Nanobody substitutions against a Cellvibrio DUF3997 protein

A tryptophan flanked by two isoleucines, on a strand that runs into an aspartate, marks this site on a DUF3997 domain-containing protein from an unclassified Cellvibrio. The binder is a nanobody. However plausible they seem, all structures and binding effects here are computed, not measured.

Target: MKRVLLLFFAFFLSGCDSGTEWRDGKYEVIWIDTPGLSLNLNVGDGASVERVPPNVVAVGGNSHYIVVKQSNIKSKEIAYFYLEKEKDNIYKNANEIMKGPLSEAKFIELSRRLGLPKFTKEFHY

Starting nanobody: QVQLVESGGGLVQAGGSLRLSCAASGSVSNIKMMGWYRQAPGKQRELVAAITSSGRTIYADSVKGRFTLSRDNAKNTVYLQMNSLKPEDTAVYYCNVQLRRLYWGQGTQVTVSS

In silico complex, binder last:
């Protein structure tokens, strides 16, 4: 009983080895080898390039934008990011596309002005 | 389940060269992409170069013509030849390997002095 439950629990955690916990078109939230999720852009061949490093704790999207809430691995500070989908492509780096890190206050201001989407998926570590 | 061994970082003068390597071992069938990211202090991690399973390469514009990525499929190893190094190339360089999950190396420091 306990060994079966432990294996099921471990397999359930390893079941996230499918890699993708959220998707919006070519954008994916993906597990890394340590506990943590990142936002990535799919580049074909099942591969992706990073947009926001771990730890992503919330994400959302609409037709124009992706929004991300992140707990920085090193500083543990909460930061907000957004990107404009139309300006992004596989040949650009994150520093050319991502807006952030933003404070919560600045993110709320920008969210109203730009019509940024709500966070629709949260991740708990 | 997957182990990454990085090597080749260090301190060089501007205009110099370094060669990074990253070997992947363990459960490494069906690698989708291998490559390198870098992170300078106060900046977000950025792609440097990557190669997909079909052999397609991606280079950041800032390194095109100076950096060359190559792959040894038999050893599941990628090499980053970095020529004509500039102080702005100073960063921690992370190997990245994509299977169903993303695997990251521990990072190797590259410091380019003026």
């Amino acid at each position: 009983m306990k060994r079966v439950l432990l294996l099921f629990f471990a397999f359930f955690l390893s079941g996230c080895d499918s890699g993708t916990e959220w998707r919006d078109g070519k954008y994916e939230v993906i597990w890394i080898d340590t506990p943590g999720l990142s936002l990535n852009l799919n580049v074909g061949d099942g591969a992706s390039v990073e947009r926001v490093p771990p730890n992503v704790v919330a994400v959302g999207g609409n037709s124009h934008y992706i929004v991300v809430k992140q707990s920085n691995i090193k500083s543990k500070e909460i930061a907000y990011f957004y990107l404009e989908k139309e300006k992004d492509n596989i040949y650009k780096n994150a520093n050319e596309i991502m807006k952030g890190p933003l404070s919560e206050a600045k993110f709320i201001e920008l969210s109203r002005r730009l019509g940024l989407p709500k966070f629709t998926k949260e991740f708990h570590y | 389940q997957v182990q990454l061994v990085e090597s080749g970082g260090g301190l060089v003068q501007a205009g110099g060269s370094l060669r990074l390597s990253c070997a992947a071992s363990g459960s490494v069938s069906n690698i989708k992409m291998m490559g390198w990211y870098r992170q300078a202090p106060g900046k977000q991690r950025e792609l440097v170069a990557a190669i997909t399973s079909s052999g397609r390469t991606i280079y950041a514009d800032s390194v095109k013509g100076r950096f060359t990525l190559s792959r040894d499929n038999a050893k599941n190893t990628v090499y980053l030849q970095m020529n004509s190094l500039k102080p702005e190339d100073t960063a921690v360089y992370y190997c990245n390997v994509q299977l169903r999950r993303l695997y990251w190396g521990q990072g190797t420091q590259v410091t380019v002095s003026s």

Numbering is sequential along each chain, with no antibody scheme. Each candidate makes its substitutions in the best design so far.

1. Where is Arg56→His + Leu102→Ile predicted to land relative to the starting design? Below it. In CDR3, Ile102 keeps leucine's packing on target Ile30 and Ile32 and its backbone hydrogen bond with target Asp33. In CDR2, His56 loses arginine's hydrogen bond to the backbone of target Val43. That loss may matter, but the two substitutions are not separated.

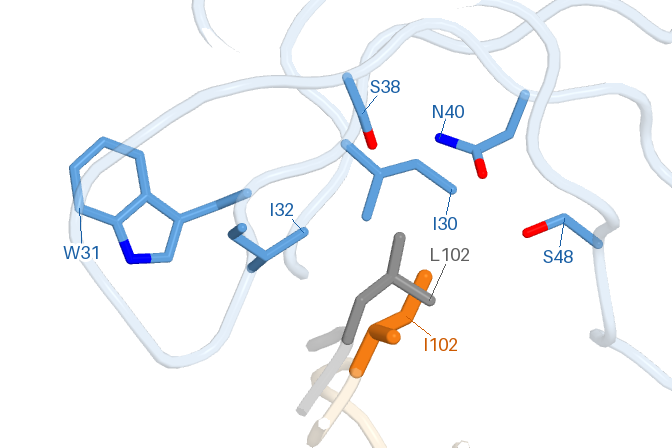
Leu102→Ile near target Ile30, Trp31 and Ile32, with the old side chain gray, the new one orange and the target's residues blue. Here and below, any dashes link polar atoms that lie close in one sampled model; some don't hold up in repeat predictions, and the text doesn't count them.

2. Does Arg101→Asp improve or worsen predicted binding? It worsens it. This CDR3 arginine lies against target Trp31 and hydrogen-bonds to the backbone of target Ile32. Aspartate, short and without a side-chain donor, only grazes the tryptophan.

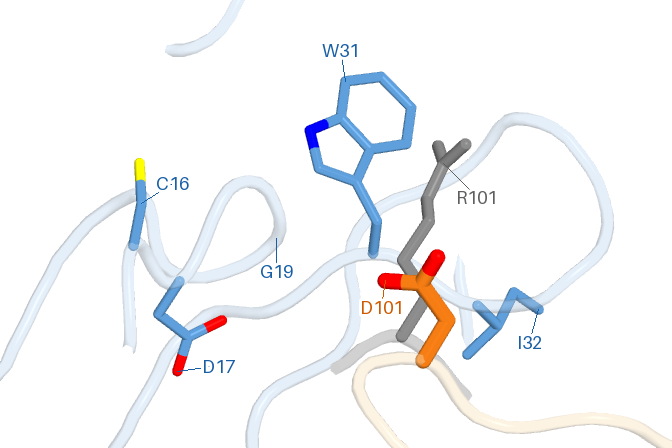
Arg101→Asp near target Asp17, Trp31 and Ile32.

3. If CDR3 acquires Gln98→Phe, which way would predicted binding move? Probably nowhere. Glutamine touches target Ala47 and Ser48 and hydrogen-bonds to the latter's backbone, whereas phenylalanine rests on target Ile30, Gly46 and Ala47. Nonpolar contact seems to offset the lost bond, and Gln98 stays.

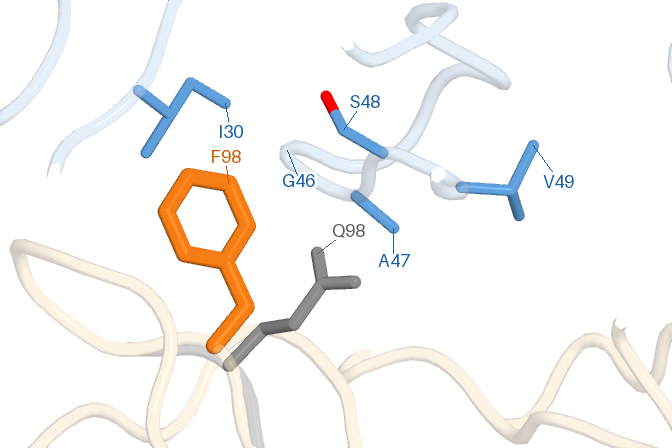
Gln98→Phe near target Ile30, Ala47 and Ser48.

4. Does Tyr103→Leu favor or disfavor binding in the model? It disfavors it. The CDR3 tyrosine leans on target Asp33, while the smaller leucine finds no lasting partner.

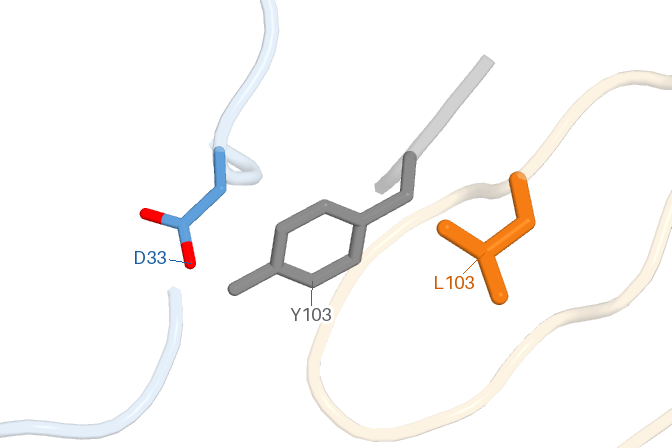
Tyr103→Leu beside target Asp33.

5. True or false: Arg101→Leu is predicted to favor binding? False; it disfavors it heavily. The complex can no longer be placed reliably, so the new contacts are unknown. Hydrophobicity alone apparently cannot replace arginine's reach over target Trp31 and its bond to target Ile32.

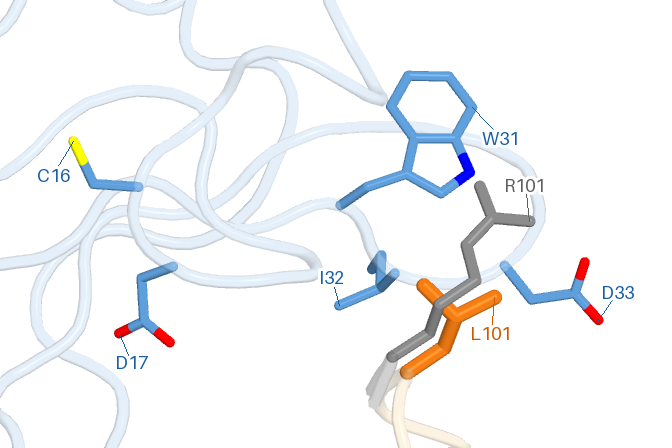
Arg101→Leu near target Trp31, Ile32 and Asp33.

6. Where is Thr52→Lys + Arg101→Ser + Leu102→Val predicted to land against the best design so far? Far below it. Again no dependable arrangement emerges. The CDR2 threonine that hydrogen-bonds to target Asp45 is replaced, and two side chains on the Trp31 strand shrink. Losing Arg101 is a likely contributor, given the single substitutions there.

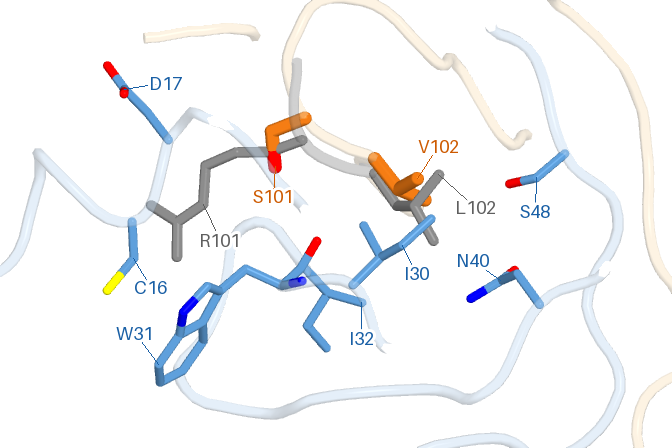
Leu102→Val and Arg101→Ser, laid onto the earlier pose, near target Ile30, Trp31 and Ile32.

7. Does Lys32→Leu + Arg100→Lys improve or worsen predicted binding? It improves it, and both are carried forward. In CDR1, Leu32 touches target Gly46 as lysine does. In CDR3, Lys100 brushes target Asp17 and Ile30 as well as arginine's neighbors, Ser18 and Gly19. Nanobody Arg101 adds packing on target Ile32, but these small shifts do not clearly explain the gain.

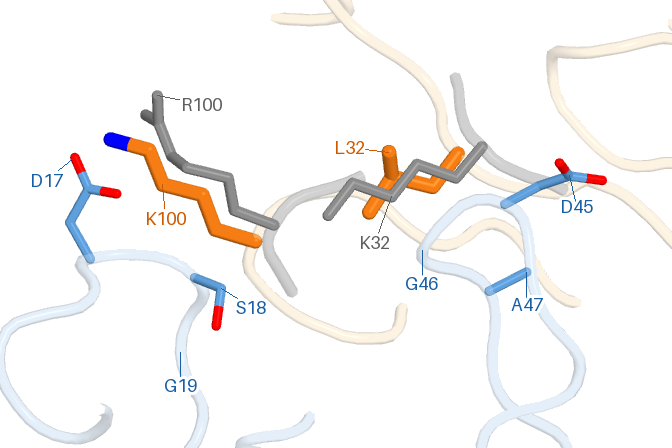
Arg100→Lys and Lys32→Leu near target Asp17, Ser18 and Gly46.

8. With Ser53→Asn + Arg56→Asn + Lys100→Leu, which way would predicted binding move? Sharply downward. Arg56 by now bonds to target Val43 and forms a salt bridge with target Asp45, and asparagine keeps neither link. Asn53 in CDR2 loses serine's light touch on Asp45, and Leu100 no longer approaches target Asp17. Poorer pairing with these acids is a possible cause.

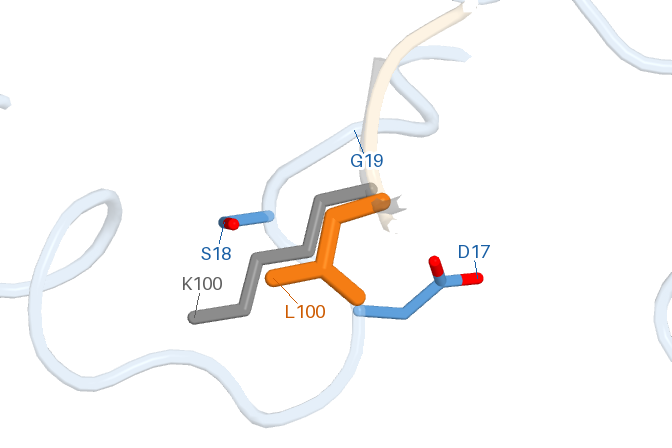
Lys100→Leu near target Asp17, Ser18 and Gly19.

9. Does Arg56→Lys favor or disfavor modelled binding? It strongly disfavors it. Lysine keeps the bond to target Val43 and meets target Ile90, but drops the Asp45 salt bridge. Framework Tyr37 and Arg45 also lose their hold on target Glu50, so the cost may arise well away from the substitution.

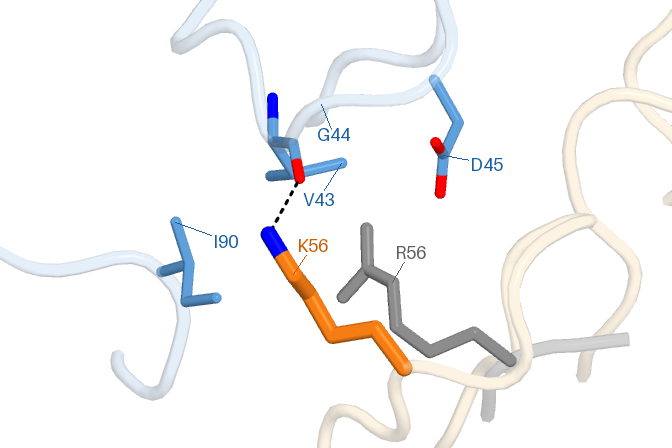
Arg56→Lys near target Val43, Asp45 and Ile90.

10. True or false: Leu102→His is predicted to favor binding? True, and it is kept. Histidine preserves the packing on target Ile30 and the backbone bonds with target Trp31 and Asp33. It gives up packing on target Ile32 but hydrogen-bonds to target Ser48. A polar ring seems to suit this partly polar spot.

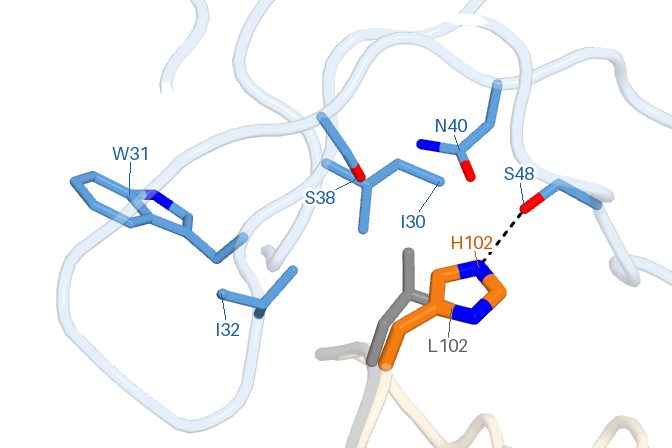
Leu102→His near target Ile30, Trp31 and Ser48.

11. Where is Ser53→Asn + Lys100→Arg + Tyr103→Arg predicted to land against the best design so far? Far below it. Arg103 gains a salt bridge with target Asp33, but Asn53 lacks a steady partner and Arg100 only skims target Asp17 and Ser18. The nanobody shifts, and framework Leu47 loses its backbone bond to target Asn93. A new charge pair need not mean a better overall fit.

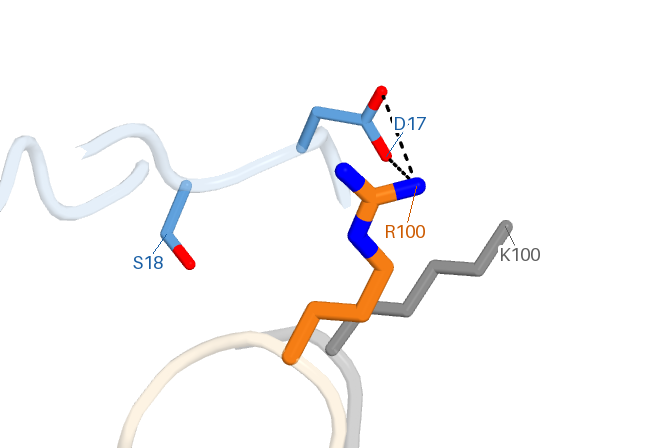
Lys100→Arg near target Asp17 and Ser18, with the old binder laid onto the new pose.

12. Does Lys100→Gly + Arg101→Leu + His102→Phe improve or worsen predicted binding? It worsens it greatly. Positions 100 and 101 disengage, forfeiting Arg101's contacts, which now include a salt bridge with target Asp17. Phe102 sits on target Ile30 and Ile32 without histidine's hydrogen bonds. Stripping CDR3 of polar groups probably loosens its grip on the strand.

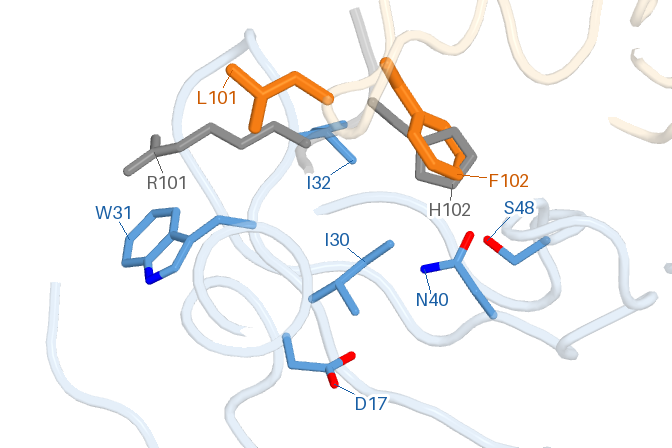
His102→Phe and Arg101→Leu near target Asp17, Trp31 and Ser48.

13. With His102→Phe alone, which way would predicted binding move? Steeply downward. Phenylalanine cannot hydrogen-bond to target Ser48, and the backbone now pairs with target Ile32 instead of Trp31 and Asp33. Since leucine holds the original pairing without a polar group, the bulkier ring may be pushing the strands out of register.

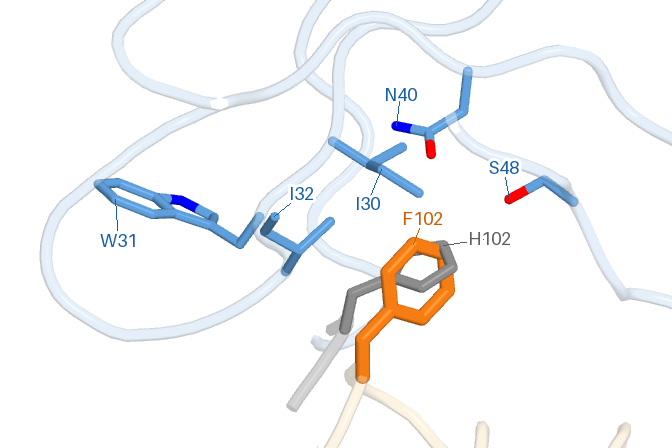
His102→Phe near target Trp31, Ile32 and Ser48.

14. Does Thr52→Leu + Ser53→His + Arg101→Lys favor or disfavor predicted binding? It disfavors it. Leu52 trades the bond to target Asp45 for packing on target Ala47, and His53 has no stable contact. Lys101 still lies along target Trp31 and Ile32 but loses the Asp17 salt bridge and the backbone bond. These polar losses could explain the drop, though no substitution is isolated.

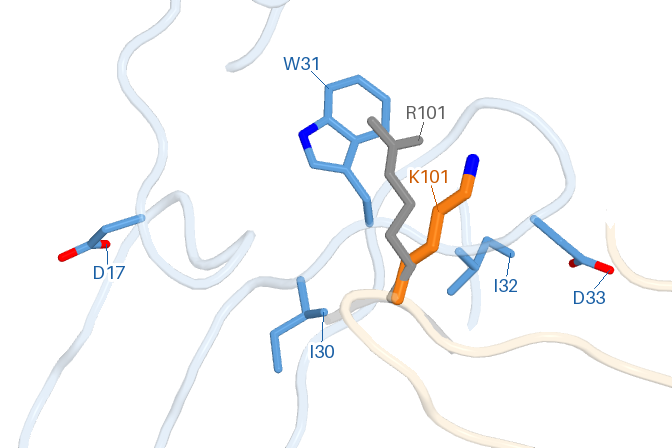
Arg101→Lys near target Asp17, Trp31 and Ile32.

15. True or false: Tyr103→Gly is predicted to favor binding? False; it disfavors it severely. Contact with target Asp33 disappears, and framework Tyr37 lets go of target Glu50. Glycine's flexibility may also unsettle CDR3.

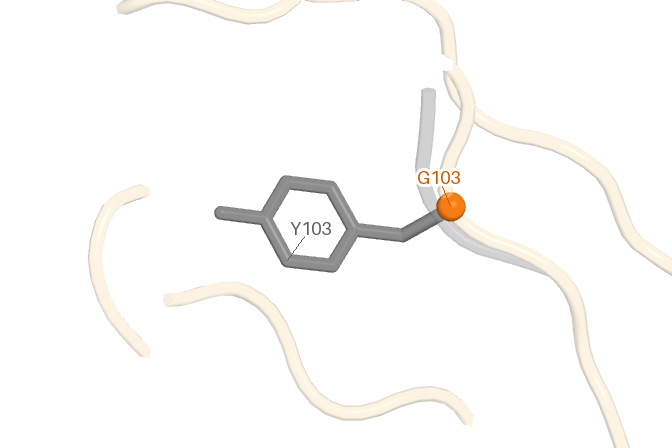
Tyr103→Gly, with the old binder laid onto the new pose and no target residue near enough to draw.

16. Where is Tyr103→Phe predicted to land against the best design so far? Below it. The ring still rests on target Asp33, while nanobody Gln98 loses a hydrogen bond to target Ser48. Tyrosine's hydroxyl appears useful, though the contacts do not show why.

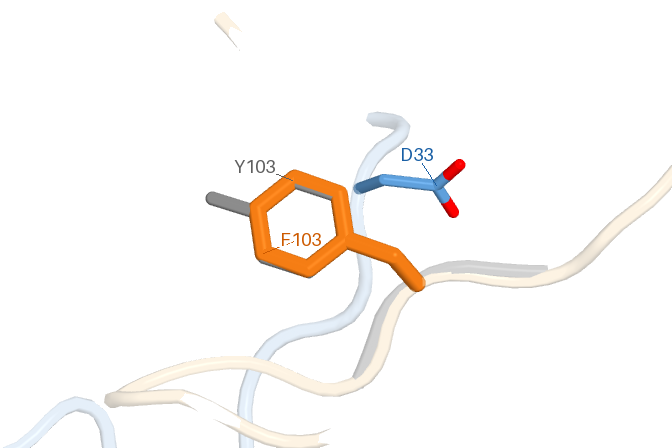
Tyr103→Phe beside target Asp33.

17. Does Leu32→Lys + Arg56→Leu + Ile58→Leu improve or worsen predicted binding? It improves it, and all three are kept. The restored Lys32 forms a salt bridge with target Asp17 and lies against target Gly46 and Ala47. In CDR2, Leu58 extends isoleucine's contact with target Val43 to Ile90 and Tyr91. Leu56 gives up arginine's polar bonds, and Thr52 loses its bond to target Asp45. The new salt bridge and broader packing plausibly outweigh these losses, but credit cannot be divided.

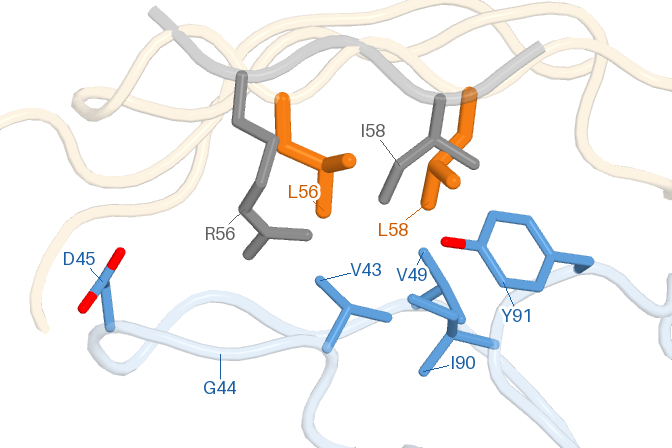
Ile58→Leu and Arg56→Leu near target Val43, Ile90 and Tyr91.

This last candidate is the best overall, with a confidently modelled interface and far better predicted binding than the start. It differs from the start by Arg56→Leu + Ile58→Leu + Arg100→Lys + Leu102→His.

Final nanobody: QVQLVESGGGLVQAGGSLRLSCAASGSVSNIKMMGWYRQAPGKQRELVAAITSSGLTLYADSVKGRFTLSRDNAKNTVYLQMNSLKPEDTAVYYCNVQLKRHYWGQGTQVTVSS

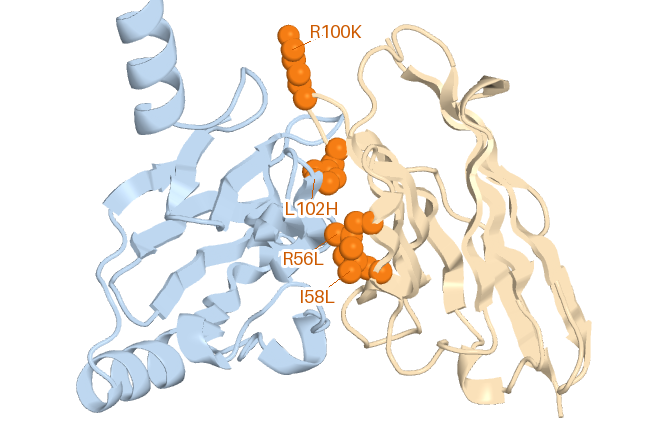
The final complex, with the target pale blue, the binder pale orange and side chains that differ from the start as orange spheres.

The predictions favor a CDR3 paired backbone to backbone with the target's Ile30 to Asp33 stretch. They favor arginine at nanobody position 101 to cover target Trp31, histidine at 102 to reach target Ser48, and tyrosine at 103 against target Asp33. Position 98 accepts glutamine or phenylalanine, at least in the starting design. On evidence from combined substitutions only, they also favor lysines at nanobody positions 32 and 100 near target Asp17 and Ser18, and leucines at 56 and 58 toward the hydrophobic patch of target Val43, Ile90 and Tyr91.

Framework Tyr37, Arg45 and Trp104 hold target Glu50, and Leu47 bonds to target Asn93; several of the largest predicted drops disturb these anchors. The predictions argue against replacing Arg101 or Tyr103, putting phenylalanine at 102, or assuming that lysine can stand in for arginine at 56.